Side-chain changes at a nanobody interface with a bacterial hemoglobin

The starting design is a 120-residue nanobody that sits against a largely helical face of a hemoglobin from Betaproteobacteria. All structures here come from modelling, and effects on binding are predictions based on those structures, not measurements.

Target sequence: MSSNAIFFGWNRSLPGRERLSAEHFQEFVQYLAALQLRGSIDGFEPVFLEPHGGDLNGFILIRGEQAKLDALQASDDWVTHMTRAMLHLDGSGVARALTGDLVHGRMALWTGLIPSS

Starting binder: QVQLVESGGGLVQPGGSLRLSCAASGFTISKNVMSWVRQAPGEGFEWVSSITPYGTVEDGDSAKGRFTTSRDDAKNTLYLQMSNLQPEDTGVYYCATYDQVSFFVNSFSWGQGTQVTVSS

Predicted structure:
Amino acid sequence: MSSNAIFFGWNRSLPGRERLSAEHFQEFVQYLAALQLRGSIDGFEPVFLEPHGGDLNGFILIRGEQAKLDALQASDDWVTHMTRAMLHLDGSGVARALTGDLVHGRMALWTGLIPSS
Amino acid sequence: QVQLVESGGGLVQPGGSLRLSCAASGFTISKNVMSWVRQAPGEGFEWVSSITPYGTVEDGDSAKGRFTTSRDDAKNTLYLQMSNLQPEDTGVYYCATYDQVSFFVNSFSWGQGTQVTVSS
Repeated sequence: MSSNAIFFGWNRSLPGRERLSAEHFQEFVQYLAALQLRGSIDGFEPVFLEPHGGDLNGFILIRGEQAKLDALQASDDWVTHMTRAMLHLDGSGVARALTGDLVHGRMALWTGLIPSS
Repeated sequence: QVQLVESGGGLVQPGGSLRLSCAASGFTISKNVMSWVRQAPGEGFEWVSSITPYGTVEDGDSAKGRFTTSRDDAKNTLYLQMSNLQPEDTGVYYCATYDQVSFFVNSFSWGQGTQVTVSS
């Protein structure tokens, strides 16, 4: 199964943990930047959502080759970062994702599986 | 303003050693991931090593077993101790950090580099 991205999303800081979240966010971005420099990922994009009343208020899309992203998610450094995030973030989670040309391929598969009426 | 100044390069014989320095200003190196990269003549950039705020060092294939990355927090200076240098290590060595002080552009900041030449 092909994927070329990791979606890391969260709702907001746990009450009283906002400074920890700000400090960890800076550290995590530095970590991702180092991964990009050494070729473990192709890039990353942090996104903050404007207030909208929902349960997703920020995310980082991390792009790369599937095998490298799988190895990253198994690494001690990644697991440590995700575990630290759970100590100060509400609603945090990680999902495999696909972008670009892979979306076109998945849509073709999905369309081809639509039952005939 | 983030500034990075590399020094310590030079001409050395095969098997020799050099210690590169990267003096940083405008930010605190102990709060940032710091990296060494190099560029051989006619080649693209190659990642050499990184050091995290916690002091953990990650080495690239070219650095393993031969180069040691460290920092002096009091001097705000990053170091690369290179040993057993070979002609393939010839190139310009840069230190780099991911610049987060600009809301308009988030990108790596680099120094001007220091030339390392390994030849007999």

Residues are numbered sequentially along each chain, not by an antibody scheme. The binder's Asn32, Val33, Tyr98 and Gln100 hydrogen-bond to target Gln30, and its Tyr54 to target Glu27. Binder Val37, Trp47, Phe108 and Trp110 gather around target Leu37, while binder Glu58 forms a salt bridge with target Arg38. Each round changes the incumbent, the best binder so far, and is compared with it.

Round 1 makes Thr97→Leu + Tyr98→Asn in CDR3, and computed binding goes down. Thr97 only grazes target Gln30, whereas Tyr98 lies against target Val29, Ala33 and Phe44. The variant cannot be placed reliably. Losing the ring is a plausible cause, but the two changes are not separated, and the starting design stays.

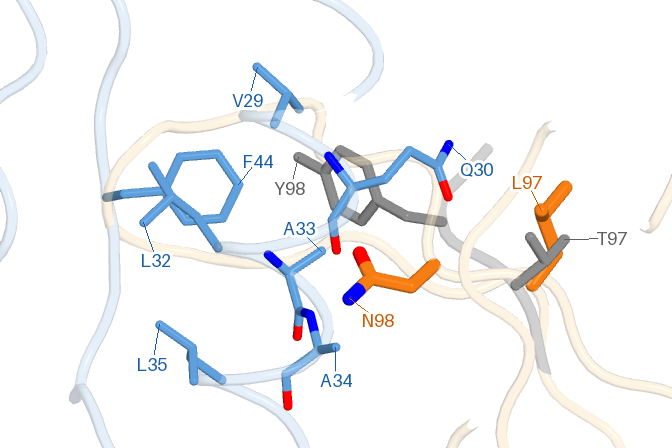
Thr97→Leu + Tyr98→Asn overlaid on the earlier pose near target Val29, Gln30, Ala33 and Phe44, with old side chains gray, new ones orange and target residues blue. Only one of the repeated predictions is pictured each time, with dashes for its possible hydrogen bonds; the text counts only contacts that most of the models share.

In round 2, Ser35→Thr in CDR1 is predicted to bind worse. The serine makes only marginal contact with target Leu37, and the threonine variant has no dependable placement. The added methyl may crowd its neighbours, although so faint a contact explains little.

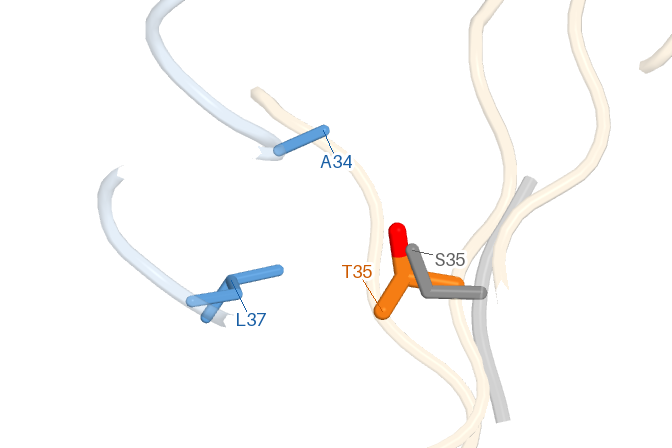
Ser35→Thr beside target Ala34 and Leu37.

Computed binding goes down with Phe108→Leu in round 3. This CDR3 phenylalanine rests on target Ala33 and Leu37, and with leucine the binding position becomes uncertain. Leucine is still hydrophobic, but may cover these small and aliphatic side chains less well than a flat ring.

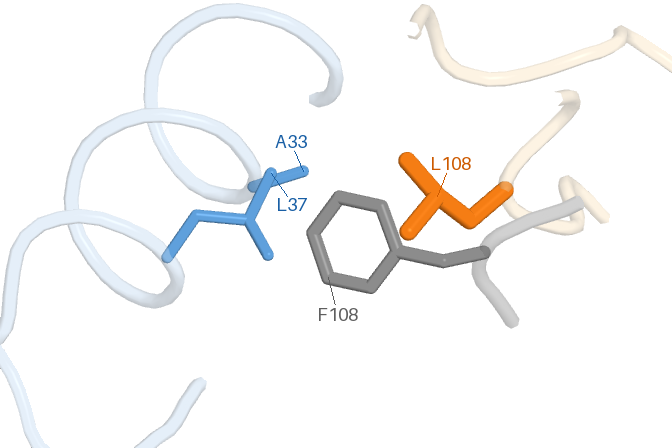
Phe108→Leu beside target Ala33 and Leu37.

Round 4, Phe108→Ser, is also predicted to bind worse and gives no trustworthy arrangement. A small hydroxyl side chain would leave much of the nonpolar surface of target Ala33 and Leu37 uncovered.

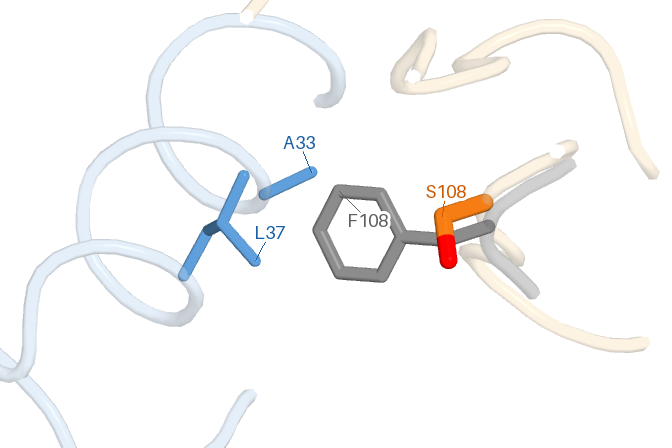
Phe108→Ser overlaid on the earlier pose, with target Ala33 and Leu37.

With Phe108→Met in round 5, computed binding again goes down and the complex is poorly defined. Methionine is long and nonpolar but flexible, which suggests that the ring's rigid shape matters against target Ala33 and Leu37. Phe108 is retained.

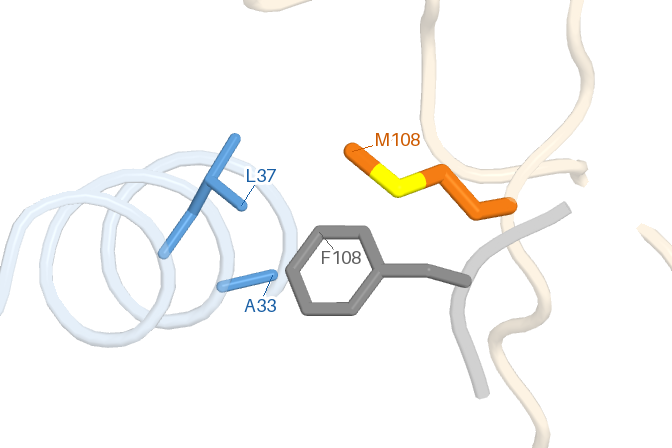
Phe108→Met beside target Ala33 and Leu37.

Round 6 makes Asn32→Tyr in CDR1, and the variant is predicted to bind better. Asparagine both touches and hydrogen-bonds to target Gln30; tyrosine keeps the contact but gives up the bond. A broad ring lying against the glutamine may be worth more than a polar interaction for which water competes. This design becomes the incumbent.

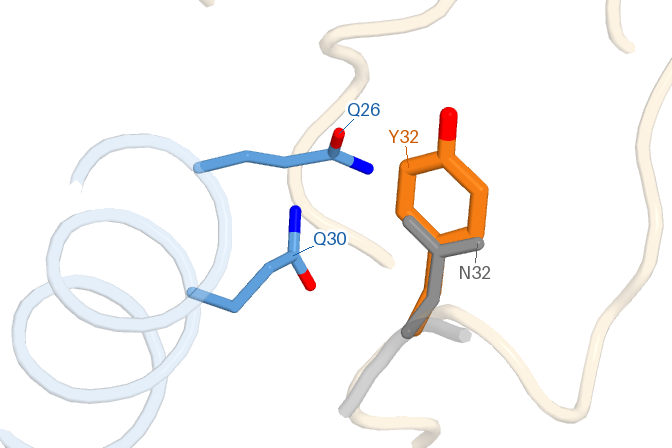
Asn32→Tyr near target Gln26 and Gln30.

Tyr32→Trp, in round 7, is predicted to bind much worse. The tyrosine's contact with target Gln30 gives way to an unresolved binding position. Aromatic character alone is apparently insufficient, and the larger indole may not fit the space.

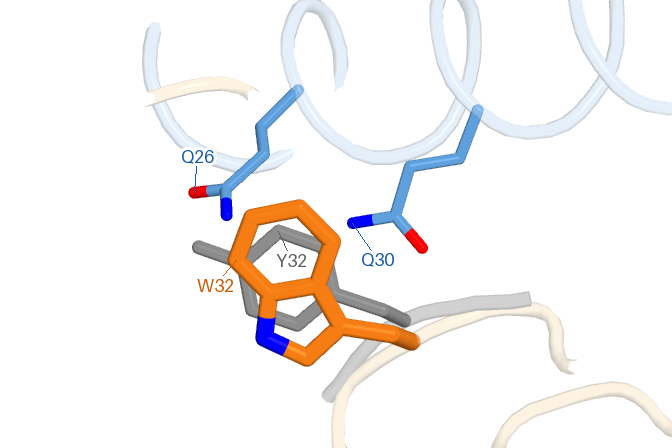
Tyr32→Trp near target Gln26 and Gln30.

In round 8, Phe108→Ile sends computed binding sharply down. No reliable geometry replaces the ring's contacts with target Ala33 and Leu37. Isoleucine branches close to the backbone and probably cannot present the same flat face.

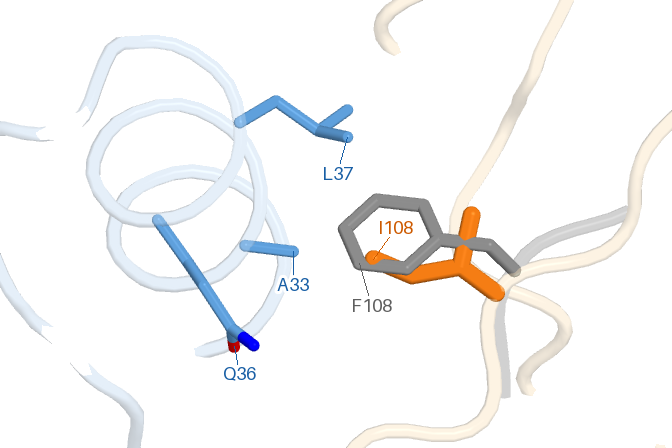
Phe108→Ile beside target Ala33, Gln36 and Leu37.

Round 9 combines Tyr98→Leu + Gln100→Ser and is predicted to bind much worse. In the incumbent, Gln100 lies along target Gln26, Val29 and Gln30 and hydrogen-bonds to the last, while Tyr98 reaches target Phe44. Both replacements are smaller, and the variant has no settled placement. Either change could be responsible.

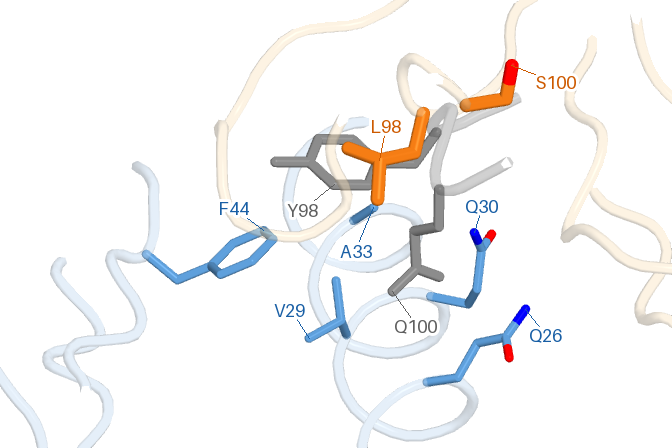
Tyr98→Leu + Gln100→Ser near target Gln26, Val29, Gln30, Ala33 and Phe44.

Computed binding goes down steeply for Tyr32→Ser + Phe108→Tyr in round 10, and the docking is uncertain. The first change removes the ring against target Gln30; the second adds a hydroxyl near nonpolar target Ala33 and Leu37. This pairing does not show whether tyrosine alone is tolerated at position 108.

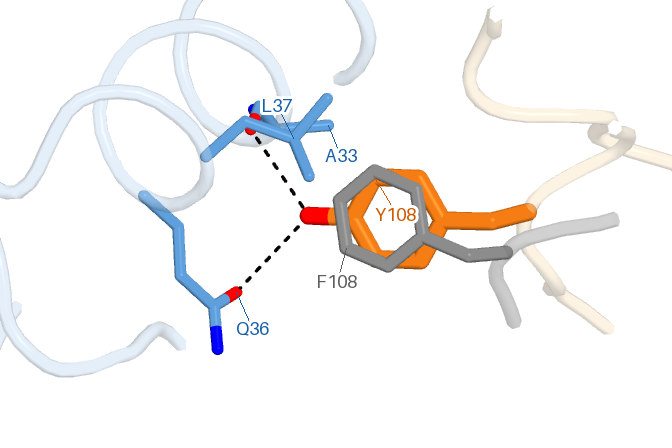
Phe108→Tyr beside target Ala33, Gln36 and Leu37.

Round 11, Lys31→Asp + Tyr98→Asp, is predicted to bind far worse. Lys31 in CDR1 only brushes target Gln26, while Tyr98 is closely engaged with target Val29, Ala33 and Phe44. The variant reverses one charge and introduces another, and no credible complex emerges to distinguish their effects.

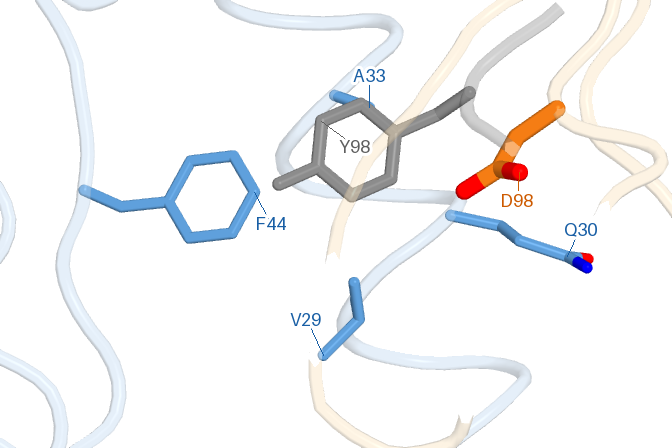
Tyr98→Asp near target Val29, Gln30, Ala33 and Phe44.

Round 12 makes Tyr98→Asp alone, and computed binding goes far down, again without a dependable placement. This change is thus sufficient for a large loss, leaving the effect of Lys31→Asp unknown. A short carboxylate is costly to bury and would be a poor substitute for a ring against target Val29, Ala33 and Phe44.

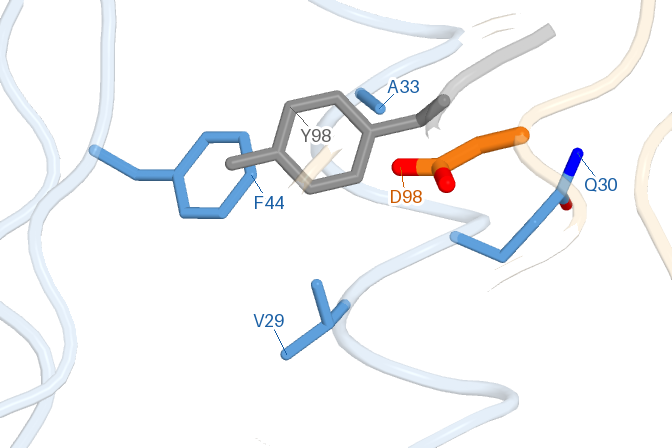
The single change Tyr98→Asp, with target Val29, Gln30, Ala33 and Phe44.

Phe108→Thr in round 13 is predicted to bind much worse, and its position on the target is unclear. Threonine is short, branched and partly polar, so it probably offers target Ala33 and Leu37 too little nonpolar surface.

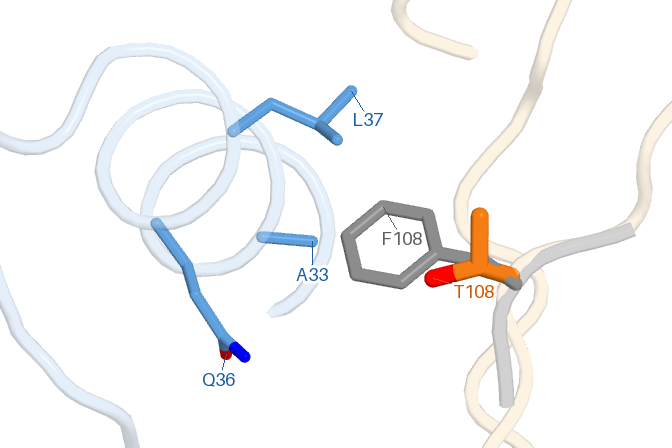
Phe108→Thr overlaid on the earlier pose, with target Ala33, Gln36 and Leu37.

In round 14, Tyr32→Ser by itself takes computed binding sharply down and leaves the complex undefined. Serine is probably too short to cover target Gln30 as tyrosine does. Together with the asparagine and tryptophan results, this suggests a preference for one ring of moderate size. Tyr32 stays.

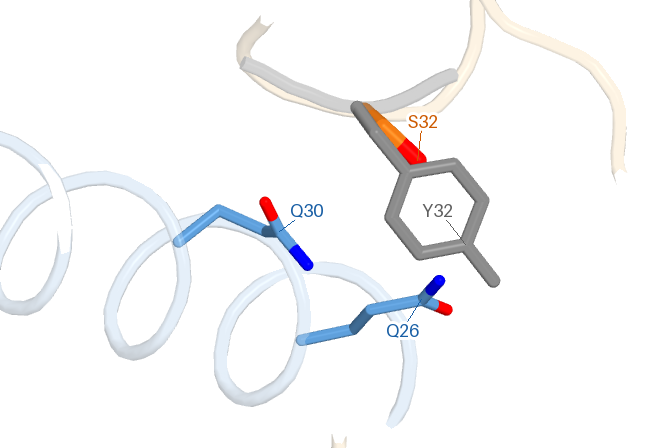
Tyr32→Ser near target Gln26 and Gln30.

Round 15 makes Ser107→Gly in CDR3, which is predicted to bind better. Neither residue touches the target consistently, so the contacts do not explain the gain. Glycine permits backbone angles that serine disfavors and might help the loop seat the adjacent Phe108. The change joins Tyr32 in the incumbent.

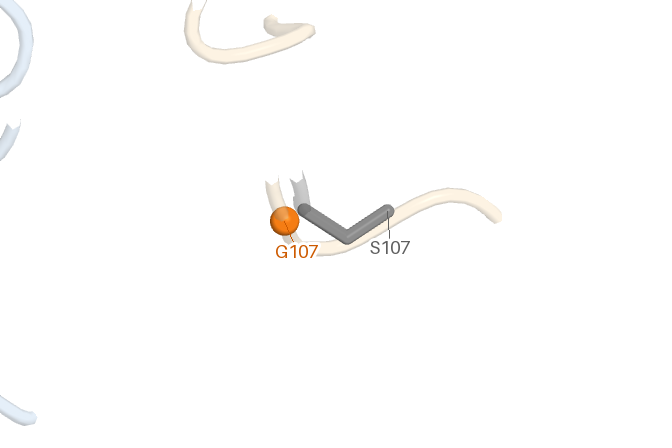
Ser107→Gly, with no target residue close enough to be drawn.

For Tyr98→Gln in round 16, computed binding goes down by a large margin, and no reliable placement is found. Glutamine is uncharged and longer than aspartate, so charge alone does not account for the sensitivity of this position. The shared loss is the aromatic surface against target Val29, Ala33 and Phe44.

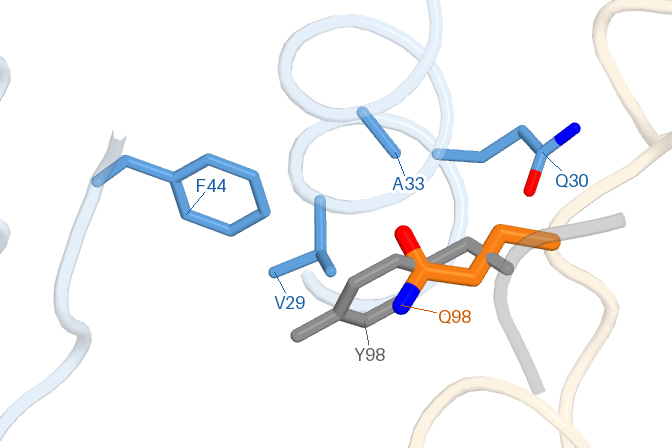
Tyr98→Gln near target Val29, Gln30, Ala33 and Phe44.

Round 17 makes Phe108→Ile again, now alongside Gly107, and it is predicted to bind much worse. This time the complex is defined: isoleucine keeps the contacts with target Ala33 and Leu37 and also reaches target Gln36. Elsewhere, a backbone hydrogen bond between binder Lys31 and target Gln26 disappears. The different shape may shift the whole binder, so touching the same residues need not mean an equally good fit.

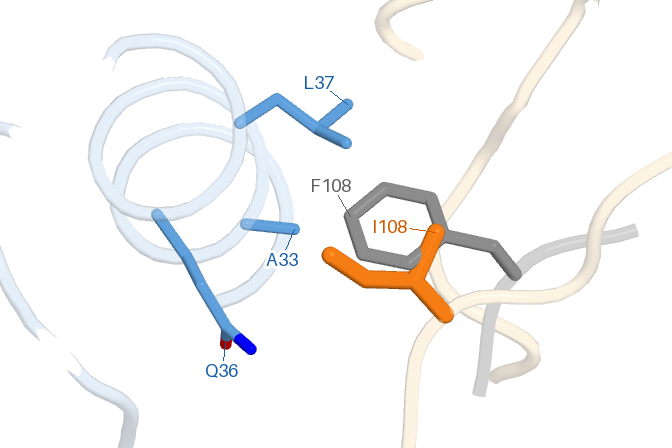
Phe108→Ile with target Ala33, Gln36 and Leu37.

With Ile29→Phe + Ala96→Val in round 18, computed binding goes up. Binder position 29, in CDR1, has no persistent target contact before or after. At the base of CDR3, Val96 reaches target Leu37, which alanine does not steadily touch. Binder Glu58 also gains close contact with target Arg38, and binder Gln100 gains a hydrogen bond to target Gln26. Valine may fill a gap while phenylalanine adjusts its loop, but neither is tested alone, and both are carried forward.

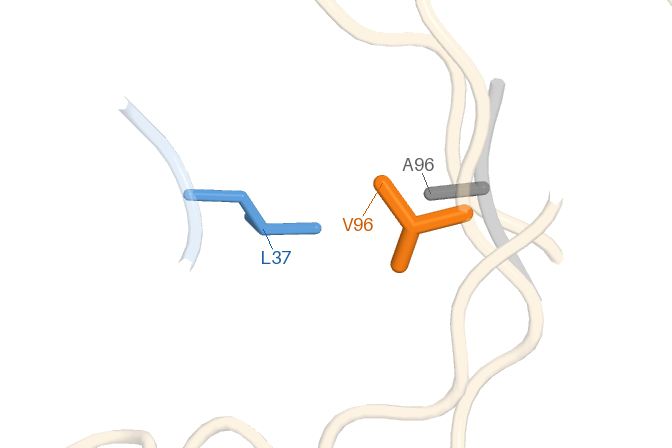
Ala96→Val beside target Leu37.

This design is the best overall. It carries Ile29→Phe + Asn32→Tyr + Ala96→Val + Ser107→Gly, has a confidently modelled interface and is predicted to bind far better than the starting design.

Final binder: QVQLVESGGGLVQPGGSLRLSCAASGFTFSKYVMSWVRQAPGEGFEWVSSITPYGTVEDGDSAKGRFTTSRDDAKNTLYLQMSNLQPEDTGVYYCVTYDQVSFFVNGFSWGQGTQVTVSS

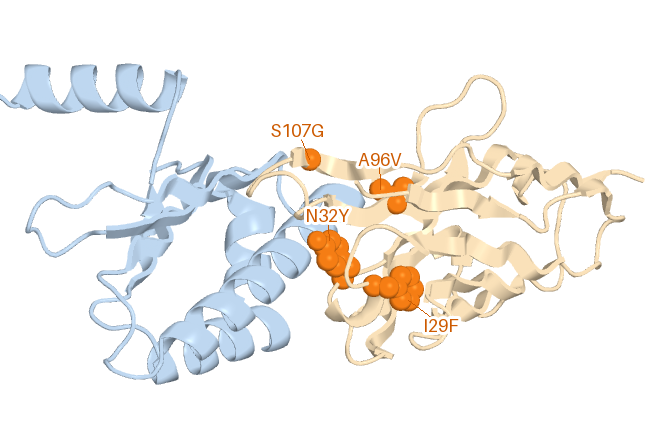
The whole final complex, with the target pale blue, the binder pale orange and side chains that differ from the start shown as orange spheres.

Against this target, the predictions favor aromatic side chains of the appropriate size at three binder positions. Tyr98 covers target Val29, Ala33 and Phe44, Phe108 covers target Ala33, Gln36 and Leu37, and Tyr32 lies against target Gln30. Target Leu37 is further enclosed by binder Val37, Trp47 and Val96, the last favored together with Phe29. Glycine is preferred to serine at binder position 107, apparently for an indirect reason.

The favored design also keeps polar partners around this core. Binder Gln100 hydrogen-bonds to target Gln26 and Gln30, and backbone hydrogen bonds link binder Lys31 to target Gln26 and binder Val33 and Tyr98 to target Gln30. Binder Tyr54 bonds to target Glu27, and binder Glu58 pairs with target Arg38 despite lying near the like-charged target Asp77. The individual value of these bonds is untested.

The predictions argue against polar or acidic replacements for binder Tyr98, aliphatic or small polar replacements for Phe108, serine or tryptophan in place of Tyr32, and threonine in place of Ser35.